Biochemist: The target is the flagellar protein FliJ from Geovibrionaceae, or perhaps one domain of it: MKKNFRLQKILEYRERIVDLEKNKLAEINGKLTNTNNKIKTTDTEITKQVDDRQTAENMFKIMYDKYIKKLTYEKTELIKLKKQLELNIELQKKKVMEAIERHKIMQKLKDQHVENYRMFLNKEEMKMIDELAVTRSARNED
The starting binder is a minibinder of 66 residues: MSSDKKRVKELIKKLKESYKSKSELEDEMPEIEDLLAKAVDNGEGDIVQALTKLLEIAFEILEKRR
Where on the target does it sit?

Structural biologist: On two stretches of FliJ, one from Arg6 to Arg14 and one from Glu98 to Gln112, mostly helical. The surface mixes greasy residues (Leu7, Ile10, Ile105, Met106, Leu109) with Tyr13 and many positive charges (Arg6, Lys9, Arg14, Arg102, Lys108). The binder covers it with its second and third helices. The structures and the binding outcomes we discuss are all computed; none is a laboratory measurement.

Biochemist: The first step is a single change in helix 2, glutamate 26 to methionine. What does Glu26 do beforehand?

Structural biologist: Very little: it just grazes the target's Tyr13. Even so, the change is predicted to be severely damaging, and the start remains the running best. The model no longer places the binder with any confidence, so there are no new contacts to read. Losing a negative charge near a positively charged surface may contribute, but so slight a contact doesn't explain so large a drop.

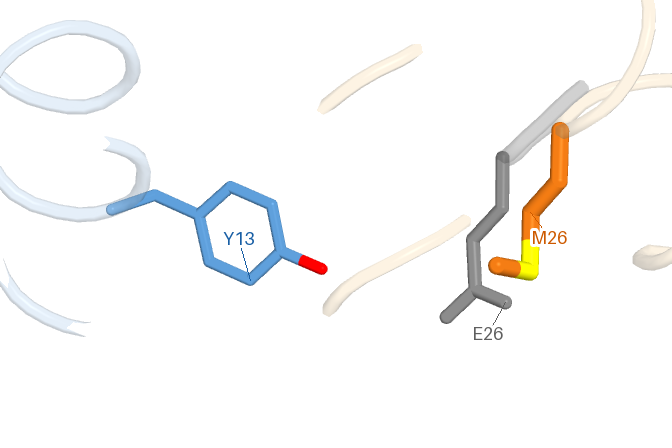
Glutamate 26 to methionine near the target's Tyr13, with the old side chain in gray, the new one in orange and the target in blue. Only one of the repeated predictions is pictured each time, with dashes for its possible hydrogen bonds; the text follows the consensus of the predictions, so the two can differ.

Biochemist: Next, phenylalanine 59 to aspartate, in helix 3. Phe59 lies against Lys9, Ile10 and Tyr13 of the target.

Structural biologist: That comes out far behind in the prediction, so phenylalanine stays. No reliable placement is left to inspect. The likely reason is that a small, charged side chain cannot replace a large aromatic one against Ile10 and Tyr13.

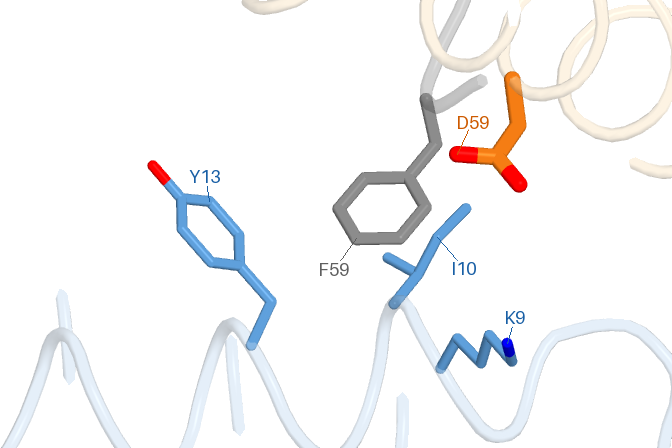
Phenylalanine 59 to aspartate, beside Lys9, Ile10 and Tyr13 of the target.

Biochemist: The next step makes three changes at once: proline 30 to glutamate, glutamate 33 to phenylalanine, and phenylalanine 59 to leucine. What are the old residues doing?

Structural biologist: Pro30 rests on the target's Arg102, and its backbone hydrogen-bonds to that residue. Glu33 forms salt bridges with Arg14 and Arg102 and touches Met106. Phe59 has the contacts you just listed. The trio is far inferior by the score, and the running best is unchanged. The binding pose is lost, and the blame can't be divided among the three. Giving up Glu33's charge opposite two arginines is one plausible cost.

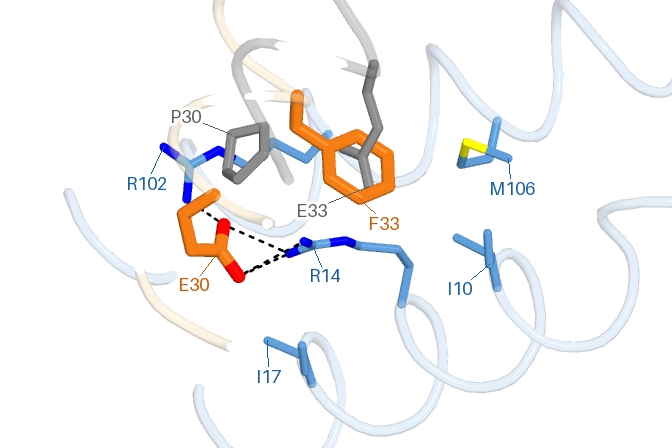
Proline 30 to glutamate and glutamate 33 to phenylalanine, with Ile10, Arg14, Ile17, Arg102 and Met106 of the target.

Biochemist: Then leucine 55 to valine, a modest trim in helix 3. Leu55 nestles against the target's Leu7 and Ile10.

Structural biologist: Modest on paper, but it is predicted to destabilize the complex badly. Leucine is kept. The model finds no dependable pose for the valine version. Valine is smaller and probably fills less of the space beside Leu7 and Ile10.

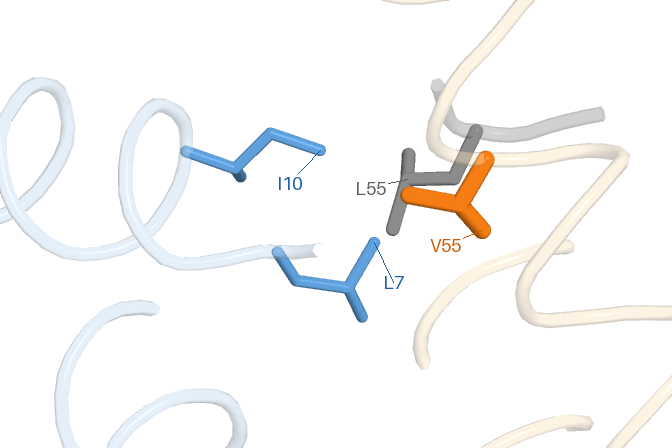
Leucine 55 to valine, facing Leu7 and Ile10 of the target.

Biochemist: What about glutamate 63 to serine, further along helix 3?

Structural biologist: Glu63 has only a glancing contact with the target's Lys9. Replacing it is nevertheless predicted to be very harmful, and the change is dropped. The placement becomes unreliable here too. Serine removes a negative charge near a lysine, which fits the direction of the result, but the contacts don't account for its size.

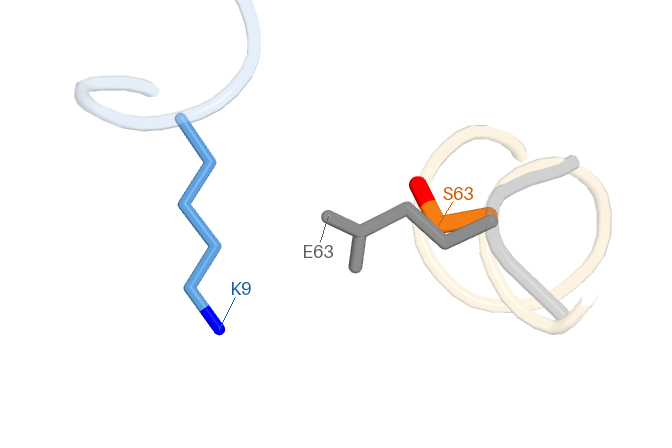
Glutamate 63 to serine, near Lys9 of the target.

Biochemist: Now another trio, all in helix 3: leucine 55 to phenylalanine, leucine 62 to methionine, and glutamate 63 to aspartate. Leu55 touches Leu7 and Ile10, Leu62 touches Tyr13, and Glu63 brushes Lys9.

Structural biologist: Together they fall far behind the running best, which stands. No trustworthy interface remains. The bulkier phenylalanine may not fit where leucine did, but the three were never separated, so that is only a possibility.

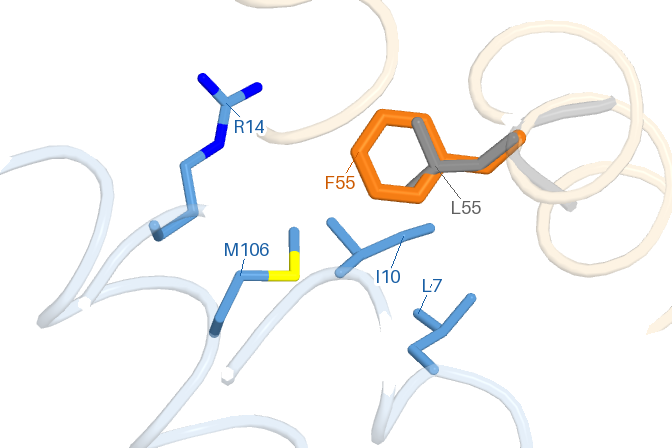
Leucine 55 to phenylalanine, with Leu7, Ile10, Arg14 and Met106 of the target.

Biochemist: The following step combines glutamate 26 to tyrosine, valine 40 to serine, and phenylalanine 59 to valine. Val40 is new to us.

Structural biologist: Val40 sits in helix 2 against the target's Leu109. Glu26 still grazes Tyr13, and Phe59 still covers Lys9, Ile10 and Tyr13. The combination is predicted to be strongly destabilizing and is not carried forward. The model can't settle on a pose. Serine and valine both offer less greasy surface than the residues they replace, a likely handicap, though no single change can be held responsible.

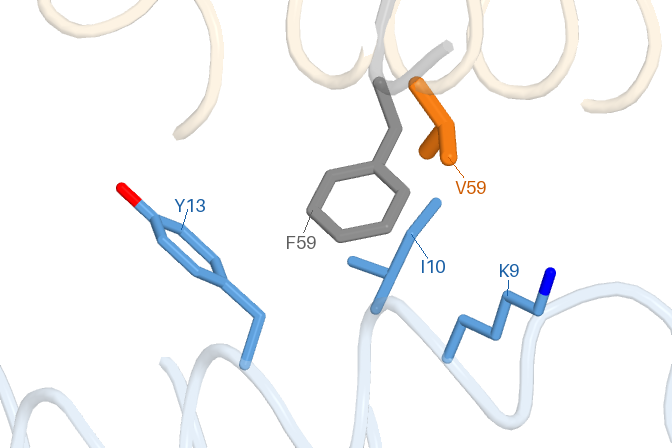
Phenylalanine 59 to valine, laid onto the earlier design's pose, with Lys9, Ile10 and Tyr13 of the target.

Biochemist: Position 59 again, alone this time: phenylalanine to glutamate. The acid is longer than aspartate, and Lys9 is close by.

Structural biologist: The prediction puts it far behind all the same, and Phe59 remains. Again there is no confident placement. A nearby lysine apparently doesn't make up for losing the aromatic ring's contact with Ile10 and Tyr13.

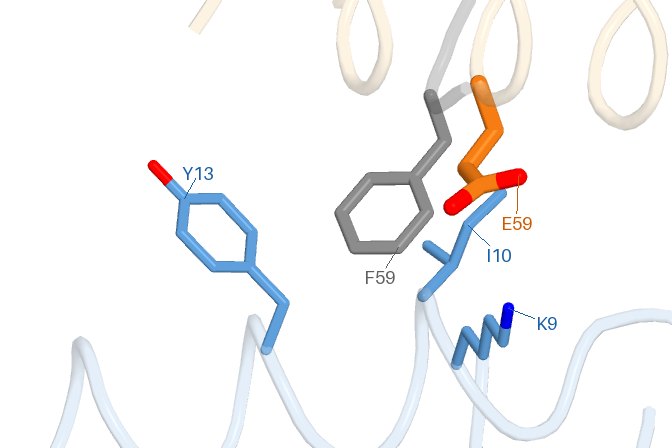
Phenylalanine 59 to glutamate, beside Lys9, Ile10 and Tyr13 of the target.

Biochemist: Next is valine 40 to leucine, which enlarges the side chain facing Leu109.

Structural biologist: It is inferior by the score, plainly but not drastically, so valine stays. The pose holds this time, and Leu40 touches both Leu109 and Gln112. More contact has not meant a better prediction. The extra bulk may crowd the site, though the contacts don't show that directly.

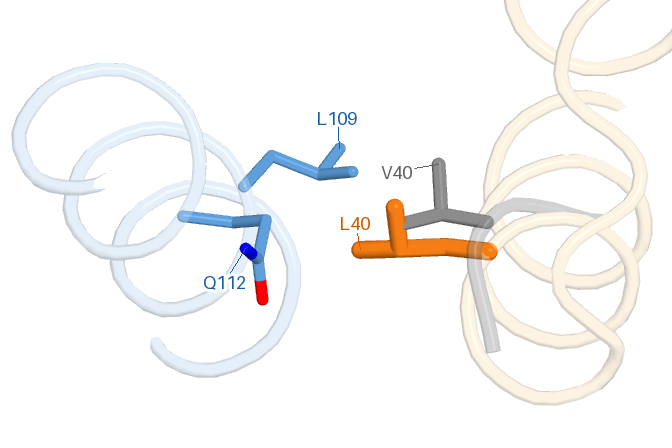
Valine 40 to leucine, against Leu109 and Gln112 of the target.

Biochemist: And glutamate 33 to tyrosine, on its own? Glu33 is the residue that pairs with Arg14 and Arg102 and touches Met106.

Structural biologist: This is predicted to be highly damaging, and glutamate is retained. The binder loses its reliable placement. Tyrosine has no negative charge to offer the two arginines, which is probably what matters most.

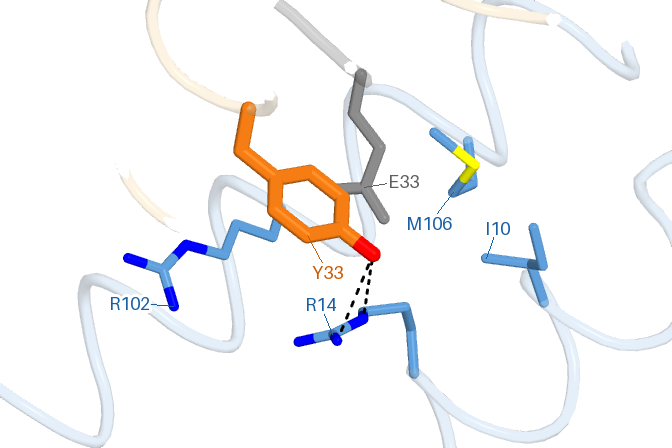
Glutamate 33 to tyrosine, with Ile10, Arg14, Arg102 and Met106 of the target.

Biochemist: Then leucine 62 to aspartate, another acid in place of a greasy residue. Leu62 leans on Tyr13.

Structural biologist: This one is predicted to be tolerated: it scores about level with the running best, but gains nothing and isn't carried forward. Asp62 has no lasting contact with the target. Elsewhere, the binder's Leu55 now reaches Met106 and its Arg66 hydrogen-bonds to Tyr13, which may offset the loss.

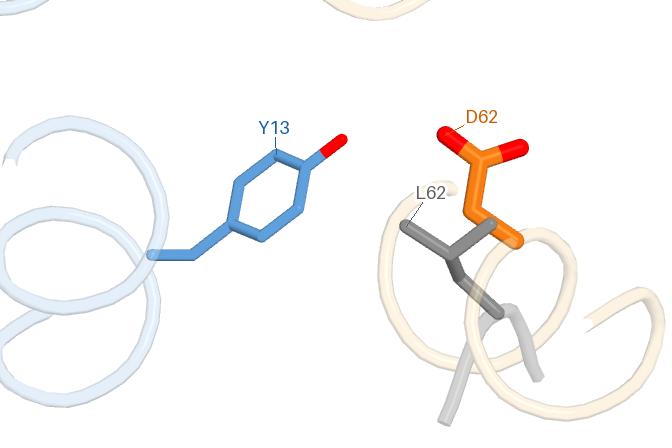
Leucine 62 to aspartate, near Tyr13 of the target.

Biochemist: Next, alanine 37 to leucine in helix 2. Ala37 only skims Ile105 and Leu109.

Structural biologist: The change comes out ahead in the prediction and becomes the running best. Leu37 now lies against Ile105, Lys108 and Leu109, and a larger greasy side chain plausibly covers that patch better. Around it, Glu26 gains a hydrogen bond to Tyr13 and Gln49 gains one to Arg6, while Asp41 trades its salt bridge with Lys108 for a hydrogen bond to Gln112.

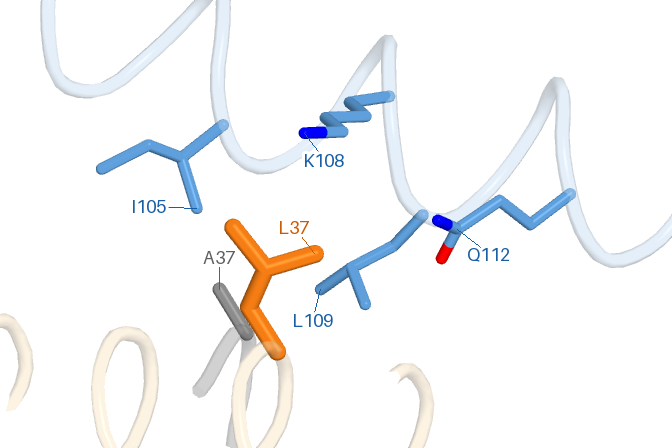
Alanine 37 to leucine, with Ile105, Lys108, Leu109 and Gln112 of the target.

Biochemist: On that new background, three changes in helix 2: glutamate 26 to leucine, glutamate 33 to aspartate, and aspartate 34 to tyrosine.

Structural biologist: Glu26 now hydrogen-bonds to Tyr13, Glu33 pairs with Arg14 and Arg102, and Asp34 also pairs with Arg102. Changing all three is predicted to be profoundly harmful, so the design with Leu37 stands. The pose is no longer dependable. Two negative charges disappear and a third moves to a shorter side chain, which likely weakens the match to the arginines. The share of each is unknown.

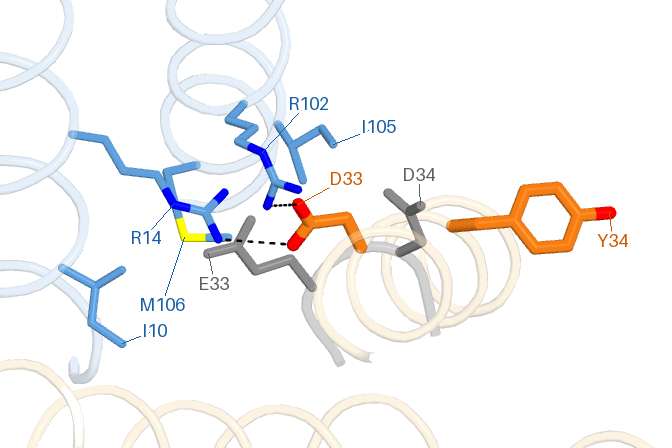
Glutamate 33 to aspartate and aspartate 34 to tyrosine, with Ile10, Arg14, Arg102, Ile105 and Met106 of the target.

Biochemist: Another trio: leucine 37 to aspartate, leucine 55 to valine, and glutamate 56 to lysine. Glu56 sits on Arg6 and forms a salt bridge with it.

Structural biologist: Leu37 covers Ile105, Lys108 and Leu109, and Leu55 covers Leu7 and Ile10. The set is far inferior by the score and is rejected, with no credible pose left. Leucine 55 to valine was already strongly harmful alone, so it may suffice. Lysine opposite Arg6 would also set like charges against each other.

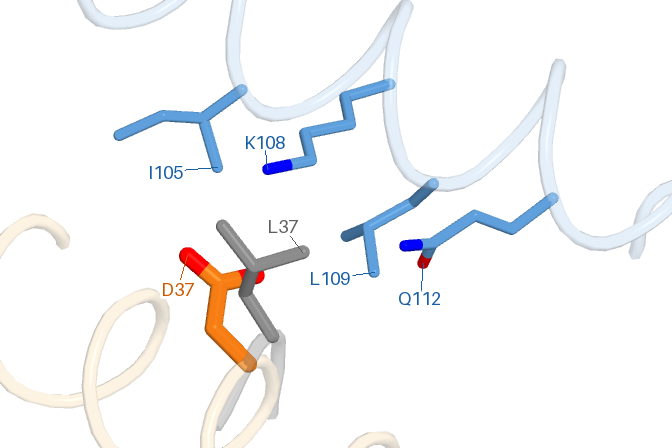
Leucine 37 to aspartate, laid onto the earlier design's pose, with Ile105, Lys108, Leu109 and Gln112 of the target.

Biochemist: Now glutamine 49 to glutamate, in helix 3. Gln49 hydrogen-bonds to Arg6.

Structural biologist: It is predicted to be advantageous, and Glu49 joins Leu37 in the running best. The hydrogen bond becomes a salt bridge with Arg6. A negative charge probably suits that arginine better than a neutral amide.

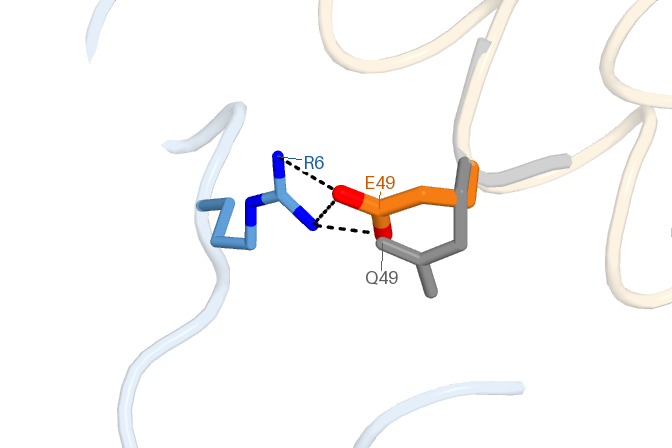
Glutamine 49 to glutamate, facing Arg6 of the target.

Biochemist: The next step goes to the loop near the end of the chain: arginine 65 to valine. Does Arg65 touch the target?

Structural biologist: Not steadily, and neither does the valine. Yet the change comes out behind in the prediction, so arginine is kept. The one contact difference is at a distance: Leu37 loses its hold on Ile105. Why a loop residue should cause that, the contacts don't say.

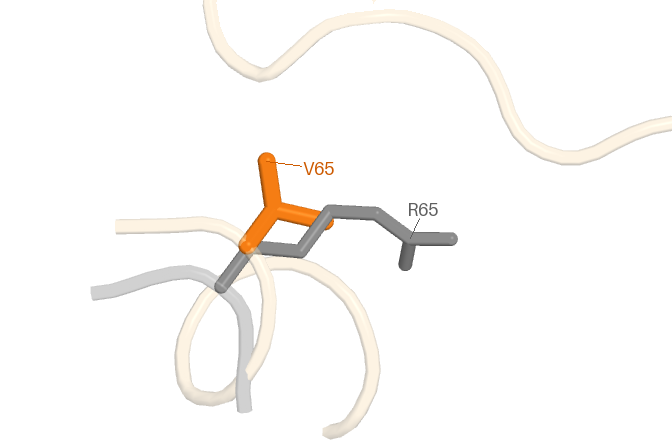
Arginine 65 to valine, with no target residue close enough to be drawn.

Biochemist: And this trio: leucine 15 to asparagine in helix 1, with glutamate 26 to aspartate and proline 30 to lysine in helix 2?

Structural biologist: Leu15 has no steady contact with the target, Glu26 hydrogen-bonds to Tyr13, and Pro30 sits on Arg102 with its backbone hydrogen bond. The set is superior by the score and becomes the running best. Asp26 keeps the bond to Tyr13 and adds a salt bridge with Arg14. Lys30 keeps Pro30's contacts and adds a salt bridge with Glu98. Asn15 still touches nothing. Met29 shifts from Ile10 to Tyr13, while Leu55 gains contact with Ile10. The new charge pairs are the likely benefit, but the three changes were not tested apart.

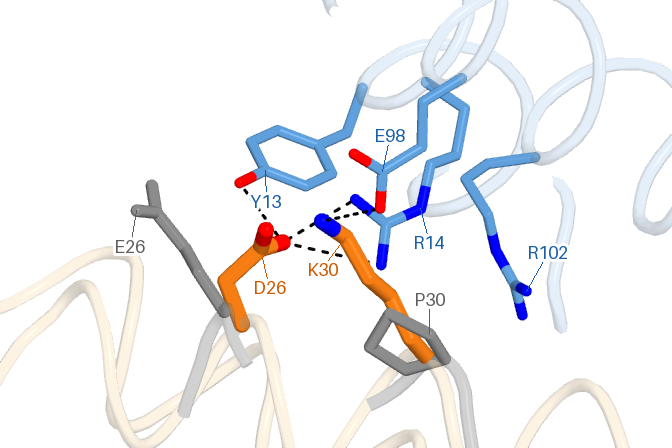
Glutamate 26 to aspartate and proline 30 to lysine, with Tyr13, Arg14, Glu98 and Arg102 of the target.

Biochemist: So which design is the overall best?

Structural biologist: This last one, carrying Leu37, Glu49, Asn15, Asp26 and Lys30. It is predicted to be far better than the start, with a confidently modelled interface.
The best design: MSSDKKRVKELIKKNKESYKSKSELDDEMKEIEDLLLKAVDNGEGDIVEALTKLLEIAFEILEKRR

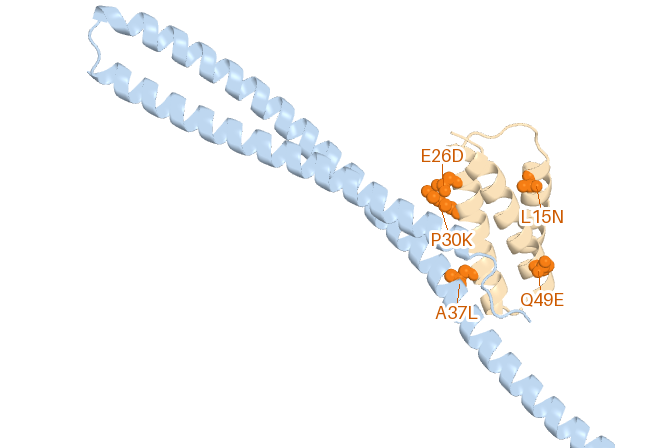
The whole final complex, with the target in pale blue, the binder in pale orange, and the side chains that differ from the start as orange spheres.

Biochemist: What does this target want from a binder?

Structural biologist: The predictions favor greasy side chains of the right size, ringed by well-placed charges. Position 59 wants phenylalanine against Lys9, Ile10 and Tyr13; either acid alone is strongly harmful. Position 55 wants leucine, since even valine fails. Position 37 gains from leucine over alanine, but position 40 prefers valine to leucine, so bulk helps only in places. Position 62 is more forgiving and tolerates aspartate.

Among the charges, Glu33 faces Arg14 and Arg102, and tyrosine there is badly damaging. Glutamate at 49 beats glutamine opposite Arg6. An acid looks best at 26: methionine fails alone, while aspartate arrives in a winning set. Lysine at 30, near Glu98, comes from that same set, so its own value is unproven. Asp34 and Glu56 also pair with arginines, but were changed only in failing groups.

Avoid acids at 59, and avoid neutral residues where the binder meets Arg14 and Arg102. Be wary, too, of dismissing residues with little contact: changing Glu63 or Arg65 is predicted to hurt, for reasons the contacts don't reveal.